# A nanobody against an archaeal PepSY domain

The target is a PepSY domain-containing protein from Archaea.

Target sequence: MLDFAQGVERVKKHMKLAFNIEDFNITMAKQEKDQTNEREVWRYNIEFISGGKQSKAMIEINATTGDVILFQRESQWRL

Starting nanobody, numbered sequentially along its chain like the target: QVQLQESGGGLVQAGGSLRLSCAASGRTSSLYSMGWFRQAPGKEREFVAAIILDQGFTYDADSVKGRFAISRDNAKNTVYLQMNSLKPEDTAVYYCAASPRDGISQRRSFYDYWGQGTQVTVSS

Structure prediction before any mutation:
């Protein structure tokens, strides 16, 4: 299982590959069970600058495989 | 609103290939991501693959990695699922899904729009 730091490395890779973003801050991290698939996930809240403005997003990493399960900007995650 | 129509399903022998298509119509400019889910009889709808429409970044389920590939043709508002090395356990109704949310996910609840499904049957 990935620990906190290994999950952060996967977040870094995703942000670089998908968005070409290297600098971001983690404002919250939590490991929890994904009810839908009975798997452990790392959930990170992140902040970064995009287009000159601060953006916030949530990203979830499969704690076993390191795969990205979810990436969503904050304006759409409040549901 | 957005409407999704799947096509390309059918009967195929194990080891064979199929390509599914999903055409989106309506307010398609609002969509950020599209994907494929499948549902076998008596089972819940499960994630197969998804793509961010603008960038082409993809997620694939572990069970289909290396065998299935999602792609898109934005000029036609269409996504495809190329399915290779098919197995009997791939038998299911395949559903196209789309999301106006700024992101991408393996979770069903992330997607607001759904097609009616296309049957894929893989015989041994």
């Amino acid at each position: 299982m990935l620990d906190f730091a290994q999950g952060v490395e996967r977040v870094k890779k995703h942000m670089k590959l998908a968005f070409n973003i290297e600098d971001f801050n983690i404002t919250m991290a939590k490991q929890e069970k994904d009810q839908t698939n009975e798997r452990e996930v790392w959930r990170y809240n992140i902040e970064f600058i995009s287009g000159g403005k601060q953006s916030k997003a949530m990203i979830e990493i499969n704690a076993t495989t390191g795969d990205v399960i979810l990436f969503q900007r904050e304006s759409q995650w409040r549901l | 609103q957005v409407q999704l129509q799947e096509s390309g399903g059918g009967l195929v022998q194990a080891g064979g290939s199929l390509r599914l298509s999903c055409a989106a119509s309506g307010r398609t400019s609002s969509l950020y991501s599209m994907g494929w889910f499948r549902q076998a009889p008596g089972k819940e709808r499960e994630f197969v693959a998804a793509i961010i429409l603008d960038q082409g970044f993809t997620y694939d389920a572990d069970s289909v990695k290396g065998r299935f590939a999602i792609s898109r043709d934005n000029a036609k508002n269409t996504v495809y699922l190329q399915m290779n090395s098919l197995k009997p356990e791939d038998t299911a109704v395949y559903y196209c899904a789309a999301s106006p949310r700024d992101g991408i996910s393996q979770r069903r609840s992330f997607y607001d729009y759904w097609g009616q499904g296309t049957q894929v049957t893989v015989s041994s």

The structures and binding outcomes described here are computational predictions, and none comes from an assay.

## Around target residues F71 to R73

The first candidate changes G to K at position 103, in the nanobody's CDR3 loop, where glycine only grazes target F71 and Q72. The change is predicted to impair binding severely. No reliable pose emerges, perhaps because the loop has no room here for a long side chain. The starting design remains the baseline for comparison.

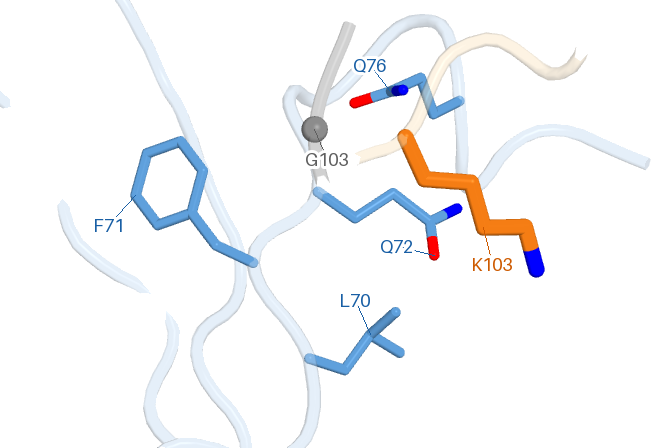
G to K at position 103 near target F71 and Q72, with the old side chain gray, the new one orange and target residues blue. These views use one predicted model apiece and draw its polar contacts as dashes; the text goes by what most predictions agree on, which may be fewer bonds.

In CDR2, Q55 rests against target F19. With Q to E at position 55, the modelled interface improves. Glutamate keeps the F19 contact and adds a salt bridge to target R73, probably because it offers the same reach as glutamine along with a complementary charge. This candidate becomes the baseline.

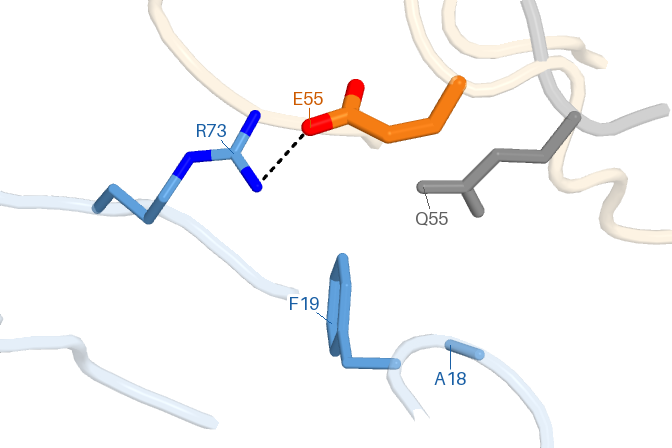
Q to E at position 55, with target A18, F19 and R73.

## CDR3 and the target's strands

F110 in CDR3 lies against target L70. A candidate with F to V at position 110 is predicted to bind far more weakly, and it has no dependable pose. Valine is also hydrophobic, but may be too short to cover the surface that the ring does.

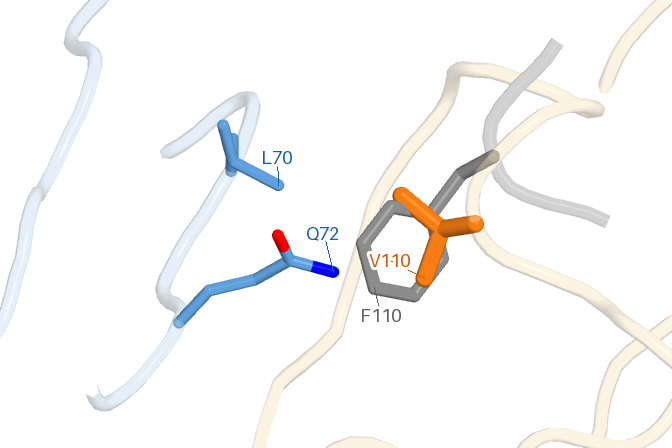
F to V at position 110, with target L70 and Q72.

Next comes R to Q at position 107. This CDR3 arginine forms salt bridges with target D34 and E60 and leans on I69, although it also sits near the target's positive R39. The modelled interface deteriorates sharply. The nanobody cannot be placed with confidence, suggesting that attraction to the acidic residues outweighs any repulsion from R39.

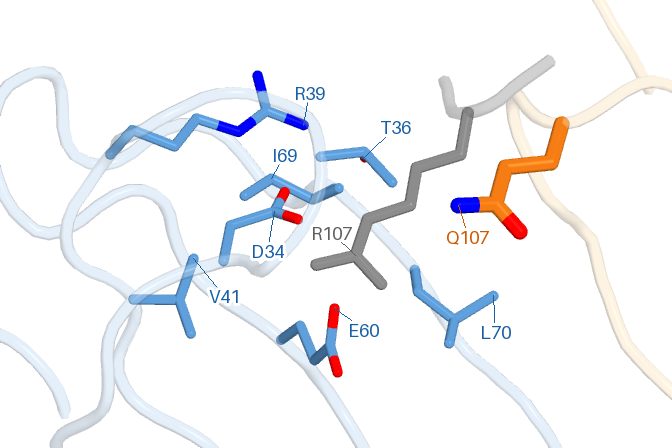
R to Q at position 107, with target D34, R39, E60 and I69.

## Beside target H14

The CDR2 residue Y59 contacts target H14 and V68. Changing Y to G at position 59 is predicted to impair binding greatly. No credible pose is found. Glycine removes the whole side chain and loosens the backbone, and either effect could contribute.

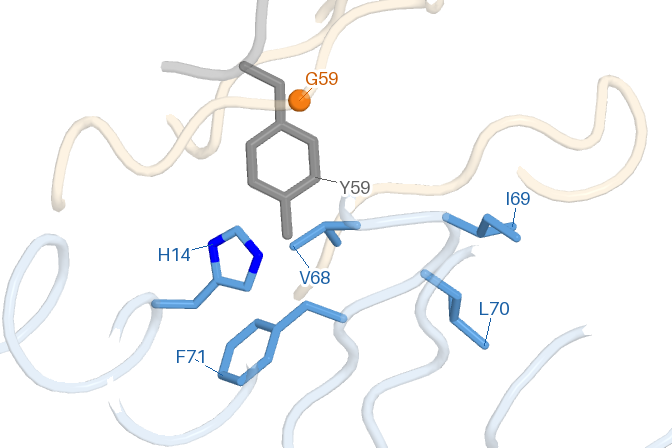
Y to G at position 59, with target H14 and V68.

The following candidate carries I to W at position 104, in CDR3, where isoleucine engages target F71 through backbone hydrogen bonding. It is predicted to bind much more tightly. Tryptophan preserves that pairing, nestles against target H14, V68 and F71, and hydrogen-bonds to H14, while the nanobody's Y59 gives up its own H14 contact. The broad indole ring, with its NH donor, seems to fill a space between helix and strand that isoleucine leaves unused. The baseline now carries E55 and W104.

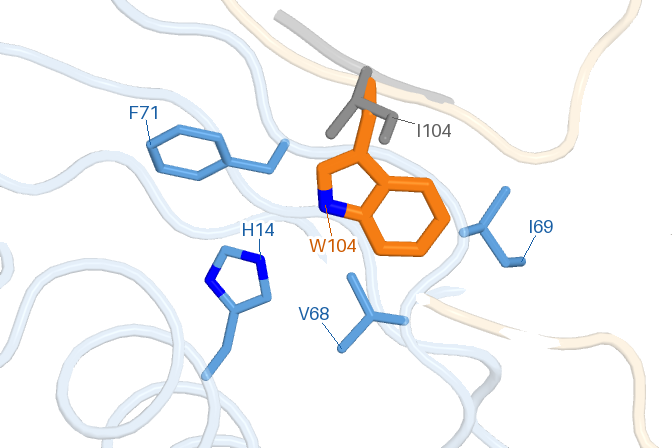
I to W at position 104, with target H14, V68 and F71.

## The CDR2 side of the interface

E55 touches target F19 and pairs with R73. With E to D at position 55, the modelled interface deteriorates markedly. Aspartate holds no stable target contact. The nanobody's F57 also loses target H14 and L17, and W104 loses its hydrogen bond to H14. The charge is unchanged, so the likely problem is reach: aspartate is a methylene shorter.

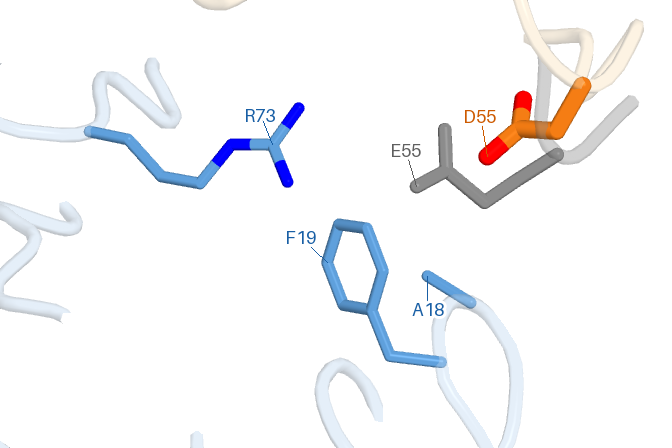
E to D at position 55, with target F19 and R73.

In this baseline, Y59 hydrogen-bonds to target D67 and sits against V68. Changing Y to L at position 59 is predicted to impair binding heavily. Leucine keeps neither interaction and merely brushes target H14, presumably because it lacks both the length of tyrosine and its hydroxyl.

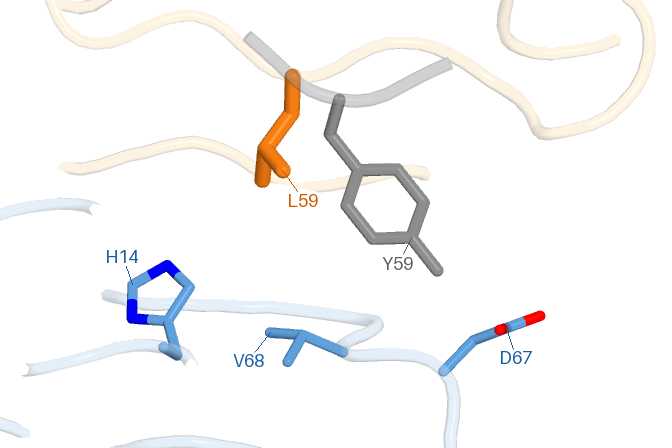
Y to L at position 59, with target H14, D67 and V68.

Another candidate changes E to M at position 55, replacing the glutamate that meets target F19 and R73. It is predicted to bind more weakly. Methionine lies against target A18 and F19 but cannot form the salt bridge. Its loss is smaller than that of aspartate, which suggests that length preserves the packing and that charge helps when it can reach its partner.

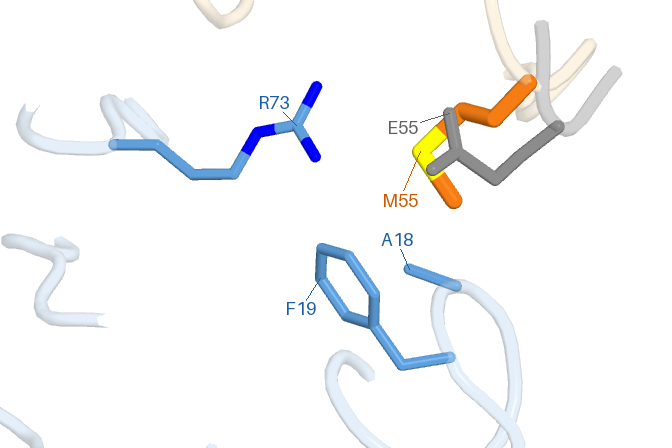
E to M at position 55, with target A18, F19 and R73.

Y to W at position 59 puts a larger ring in place of the tyrosine that contacts target D67 and V68. The modelled interface deteriorates. Tryptophan settles against target H14 instead, without the D67 hydrogen bond. It costs less than leucine, so an aromatic ring may partly serve here, though tyrosine appears to fit best.

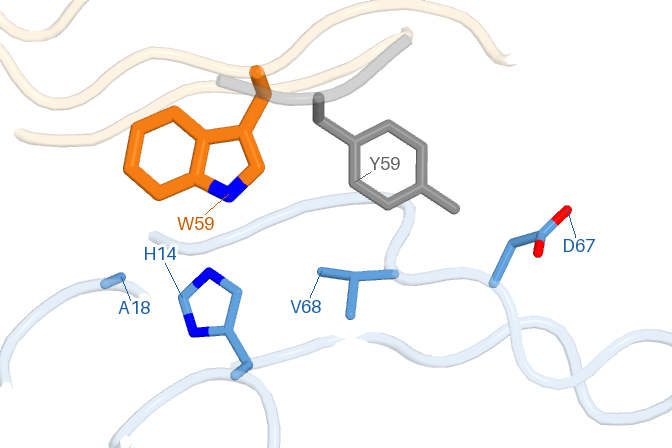
Y to W at position 59, with target H14, D67 and V68.

## Where helix and strand meet

G103 makes only glancing contact with target F71 and Q72. For G to Y at position 103, the prediction is far weaker binding, with no trustworthy pose. Lysine and tyrosine differ in chemistry yet fare alike, pointing to a lack of space or to a backbone shape that favors glycine. A residue can matter while touching very little.

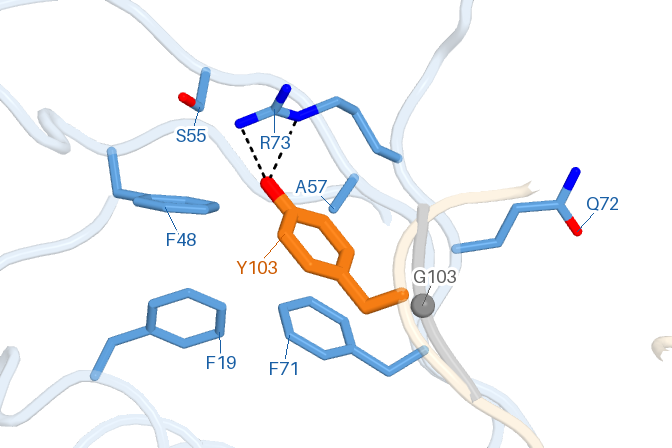
G to Y at position 103, with target F19, F71, Q72 and R73.

F57 in CDR2 lies along the target helix at H14, L17 and A18. Changing F to W at position 57 is predicted to impair binding substantially. The nanobody shifts, and the new ring meets target F19 instead. Its Y59 picks up target H14, but E55 loses F19 and W104 loses its hydrogen bond to H14. The larger ring probably cannot sit where phenylalanine does.

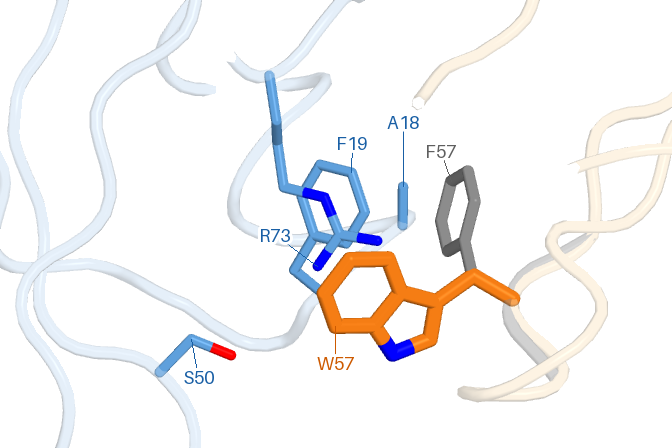
F to W at position 57, with the old binder laid onto the new pose beside target A18, F19 and R73.

W104 contacts target H14, V68 and F71 and hydrogen-bonds to H14. With W to L at position 104, the modelled interface deteriorates greatly. Of this residue's interactions, only the backbone pairing with F71 survives. The nanobody's I52 gains contact with target F71, while F57 loses L17. Like isoleucine, leucine seems too small for the site, and it has no side-chain donor.

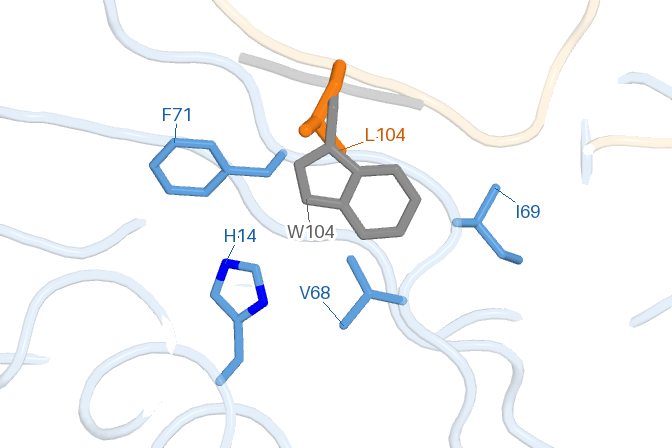
W to L at position 104, with target H14, V68 and F71.

## CDR3 along target I69 to Q72

R107 now pairs with target E60 and rests on I69. A candidate with R to L at position 107 is predicted to bind much more weakly. Leucine retains I69 but forfeits the salt bridge. Distant contacts rearrange too: the nanobody's F57 trades target H14 and L17 for F19, E55 loses F19, and W104 gains A18 and F19. Taken with the glutamine result, this suggests that the positive charge helps hold the nanobody in register.

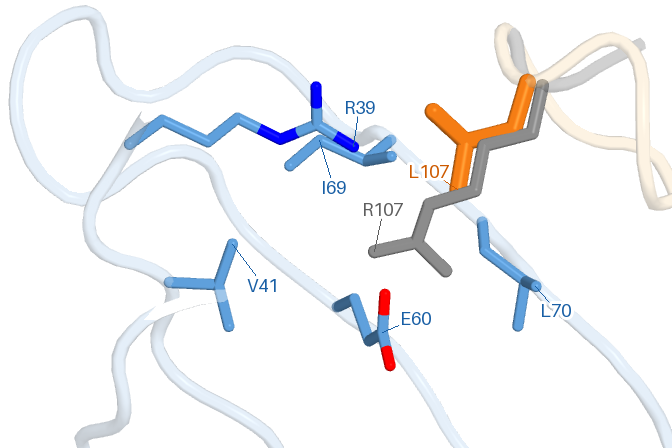
R to L at position 107, with target R39, E60 and I69.

F to E at position 110 replaces a ring that here covers target L70 and Q72. The change is predicted to impair binding severely. Glutamate still touches L70 but not Q72. The nanobody also loses the W104 hydrogen bond to target H14, the S105 hydrogen bond to I69 and the R107 packing on I69. A carboxylate is a poor partner for leucine, and the valine result implies that size matters as well.

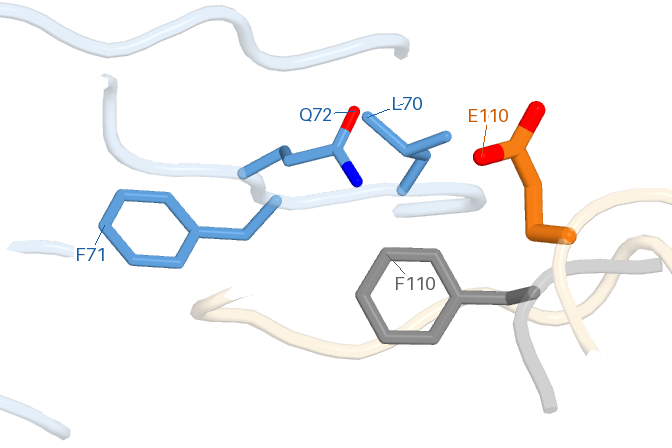
F to E at position 110, with target L70 and Q72.

The next change is W to K at position 104, where the indole sits among target H14, V68 and F71. The modelled interface deteriorates drastically, and no convincing pose remains. Lysine can donate hydrogen bonds, but it offers no flat surface and would probably bring a charge into a largely nonpolar site.

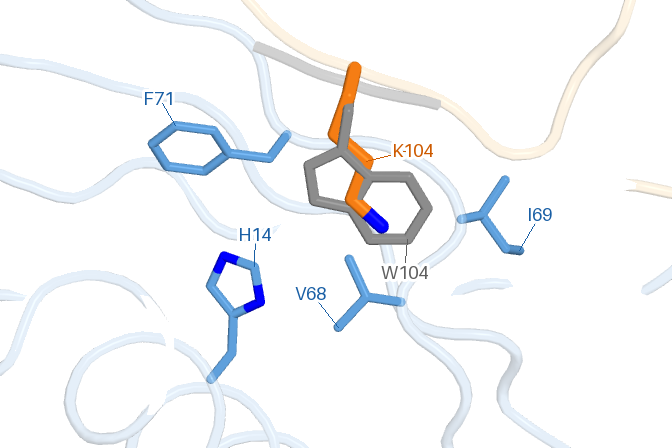
W to K at position 104, with target H14, V68 and F71.

S105 in CDR3 hydrogen-bonds to the backbone of target I69 and touches L70. With S to G at position 105, the candidate is predicted to bind far more weakly. Glycine only skims those residues. The nanobody's W104 loses its H14 hydrogen bond and F71 packing, and F57 loses H14, although W104 gains target I69 and Y59 gains H14. The serine hydroxyl may steady the loop and so position its neighbors.

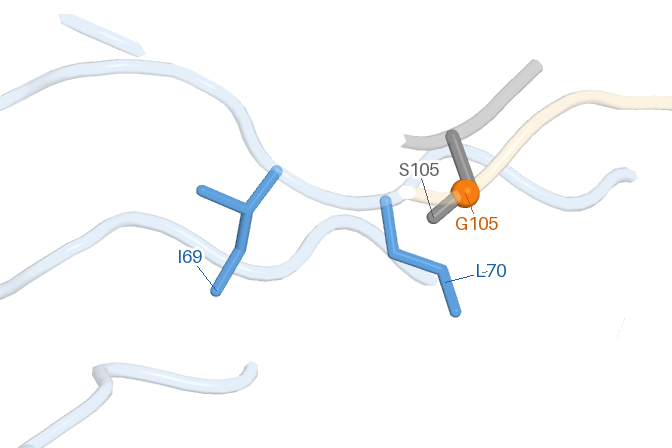
S to G at position 105, with target I69 and L70.

Changing S to V at position 105 sets a branched, nonpolar group where serine meets target I69 and L70. This is predicted to impair binding strongly, and the pose becomes uncertain. Valine has no hydroxyl to offer the target backbone and may crowd it.

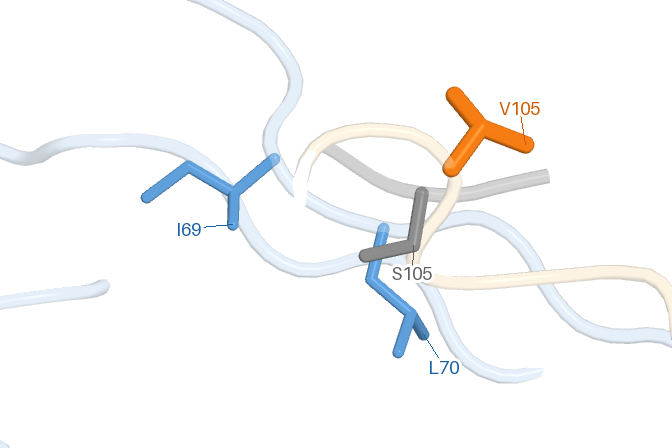
S to V at position 105, with the variant laid onto the earlier design's pose beside target I69 and L70.

S to L at position 105 places a longer hydrophobic side chain at the same contact with target I69 and L70. The modelled interface deteriorates steeply, leaving no reliable pose. Smaller and larger replacements both fare poorly, and all lack the hydroxyl, so a compact hydrogen-bonding side chain is the likely requirement.

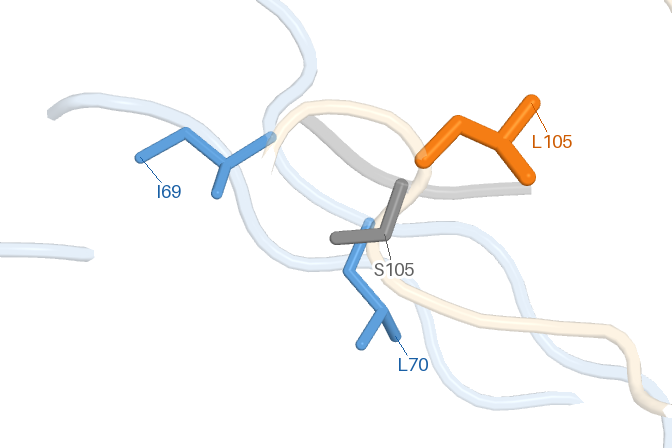
S to L at position 105, with the variant laid onto the earlier design's pose beside target I69 and L70.

## The whole interface

The best design carries Q to E at position 55 and I to W at position 104. It has a confidently modelled interface and is predicted to bind much more tightly than the starting nanobody.

Its sequence: QVQLQESGGGLVQAGGSLRLSCAASGRTSSLYSMGWFRQAPGKEREFVAAIILDEGFTYDADSVKGRFAISRDNAKNTVYLQMNSLKPEDTAVYYCAASPRDGWSQRRSFYDYWGQGTQVTVSS

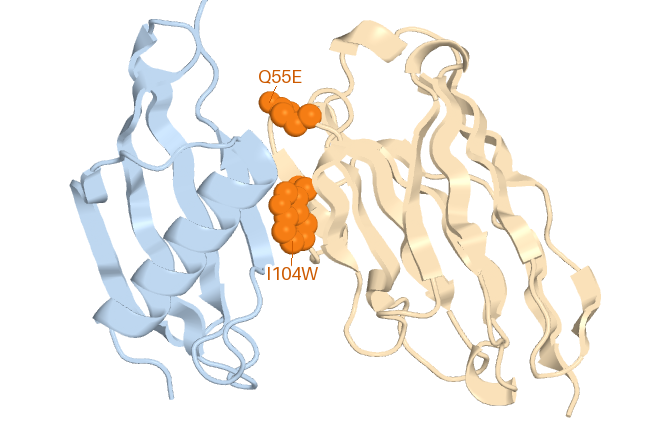
The whole final complex, with the target pale blue, the nanobody pale orange and the changed side chains, E55 and W104, as orange spheres.

The predictions favor a binder whose CDR3 runs along the target strand, with D102, W104 and Q106 pairing backbone to backbone with target R73, F71 and I69. Within that loop, they favor glycine at 103, tryptophan at 104 to span target H14, V68 and F71, and serine at 105 to reach the backbone of I69. Position 107 is best served by arginine facing target E60, and 110 by phenylalanine over L70 and Q72.

In CDR2, the predictions favor glutamate at 55, long enough to meet both target F19 and R73, phenylalanine at 57 against the helix, and tyrosine at 59 for target D67 and V68.

They argue against adding bulk at 57, 103 or 105, shortening the side chains at 55, 59, 104 or 110, placing charge at 104 or 110, and giving up the salt bridges at 55 and 107 or the hydroxyls at 59 and 105.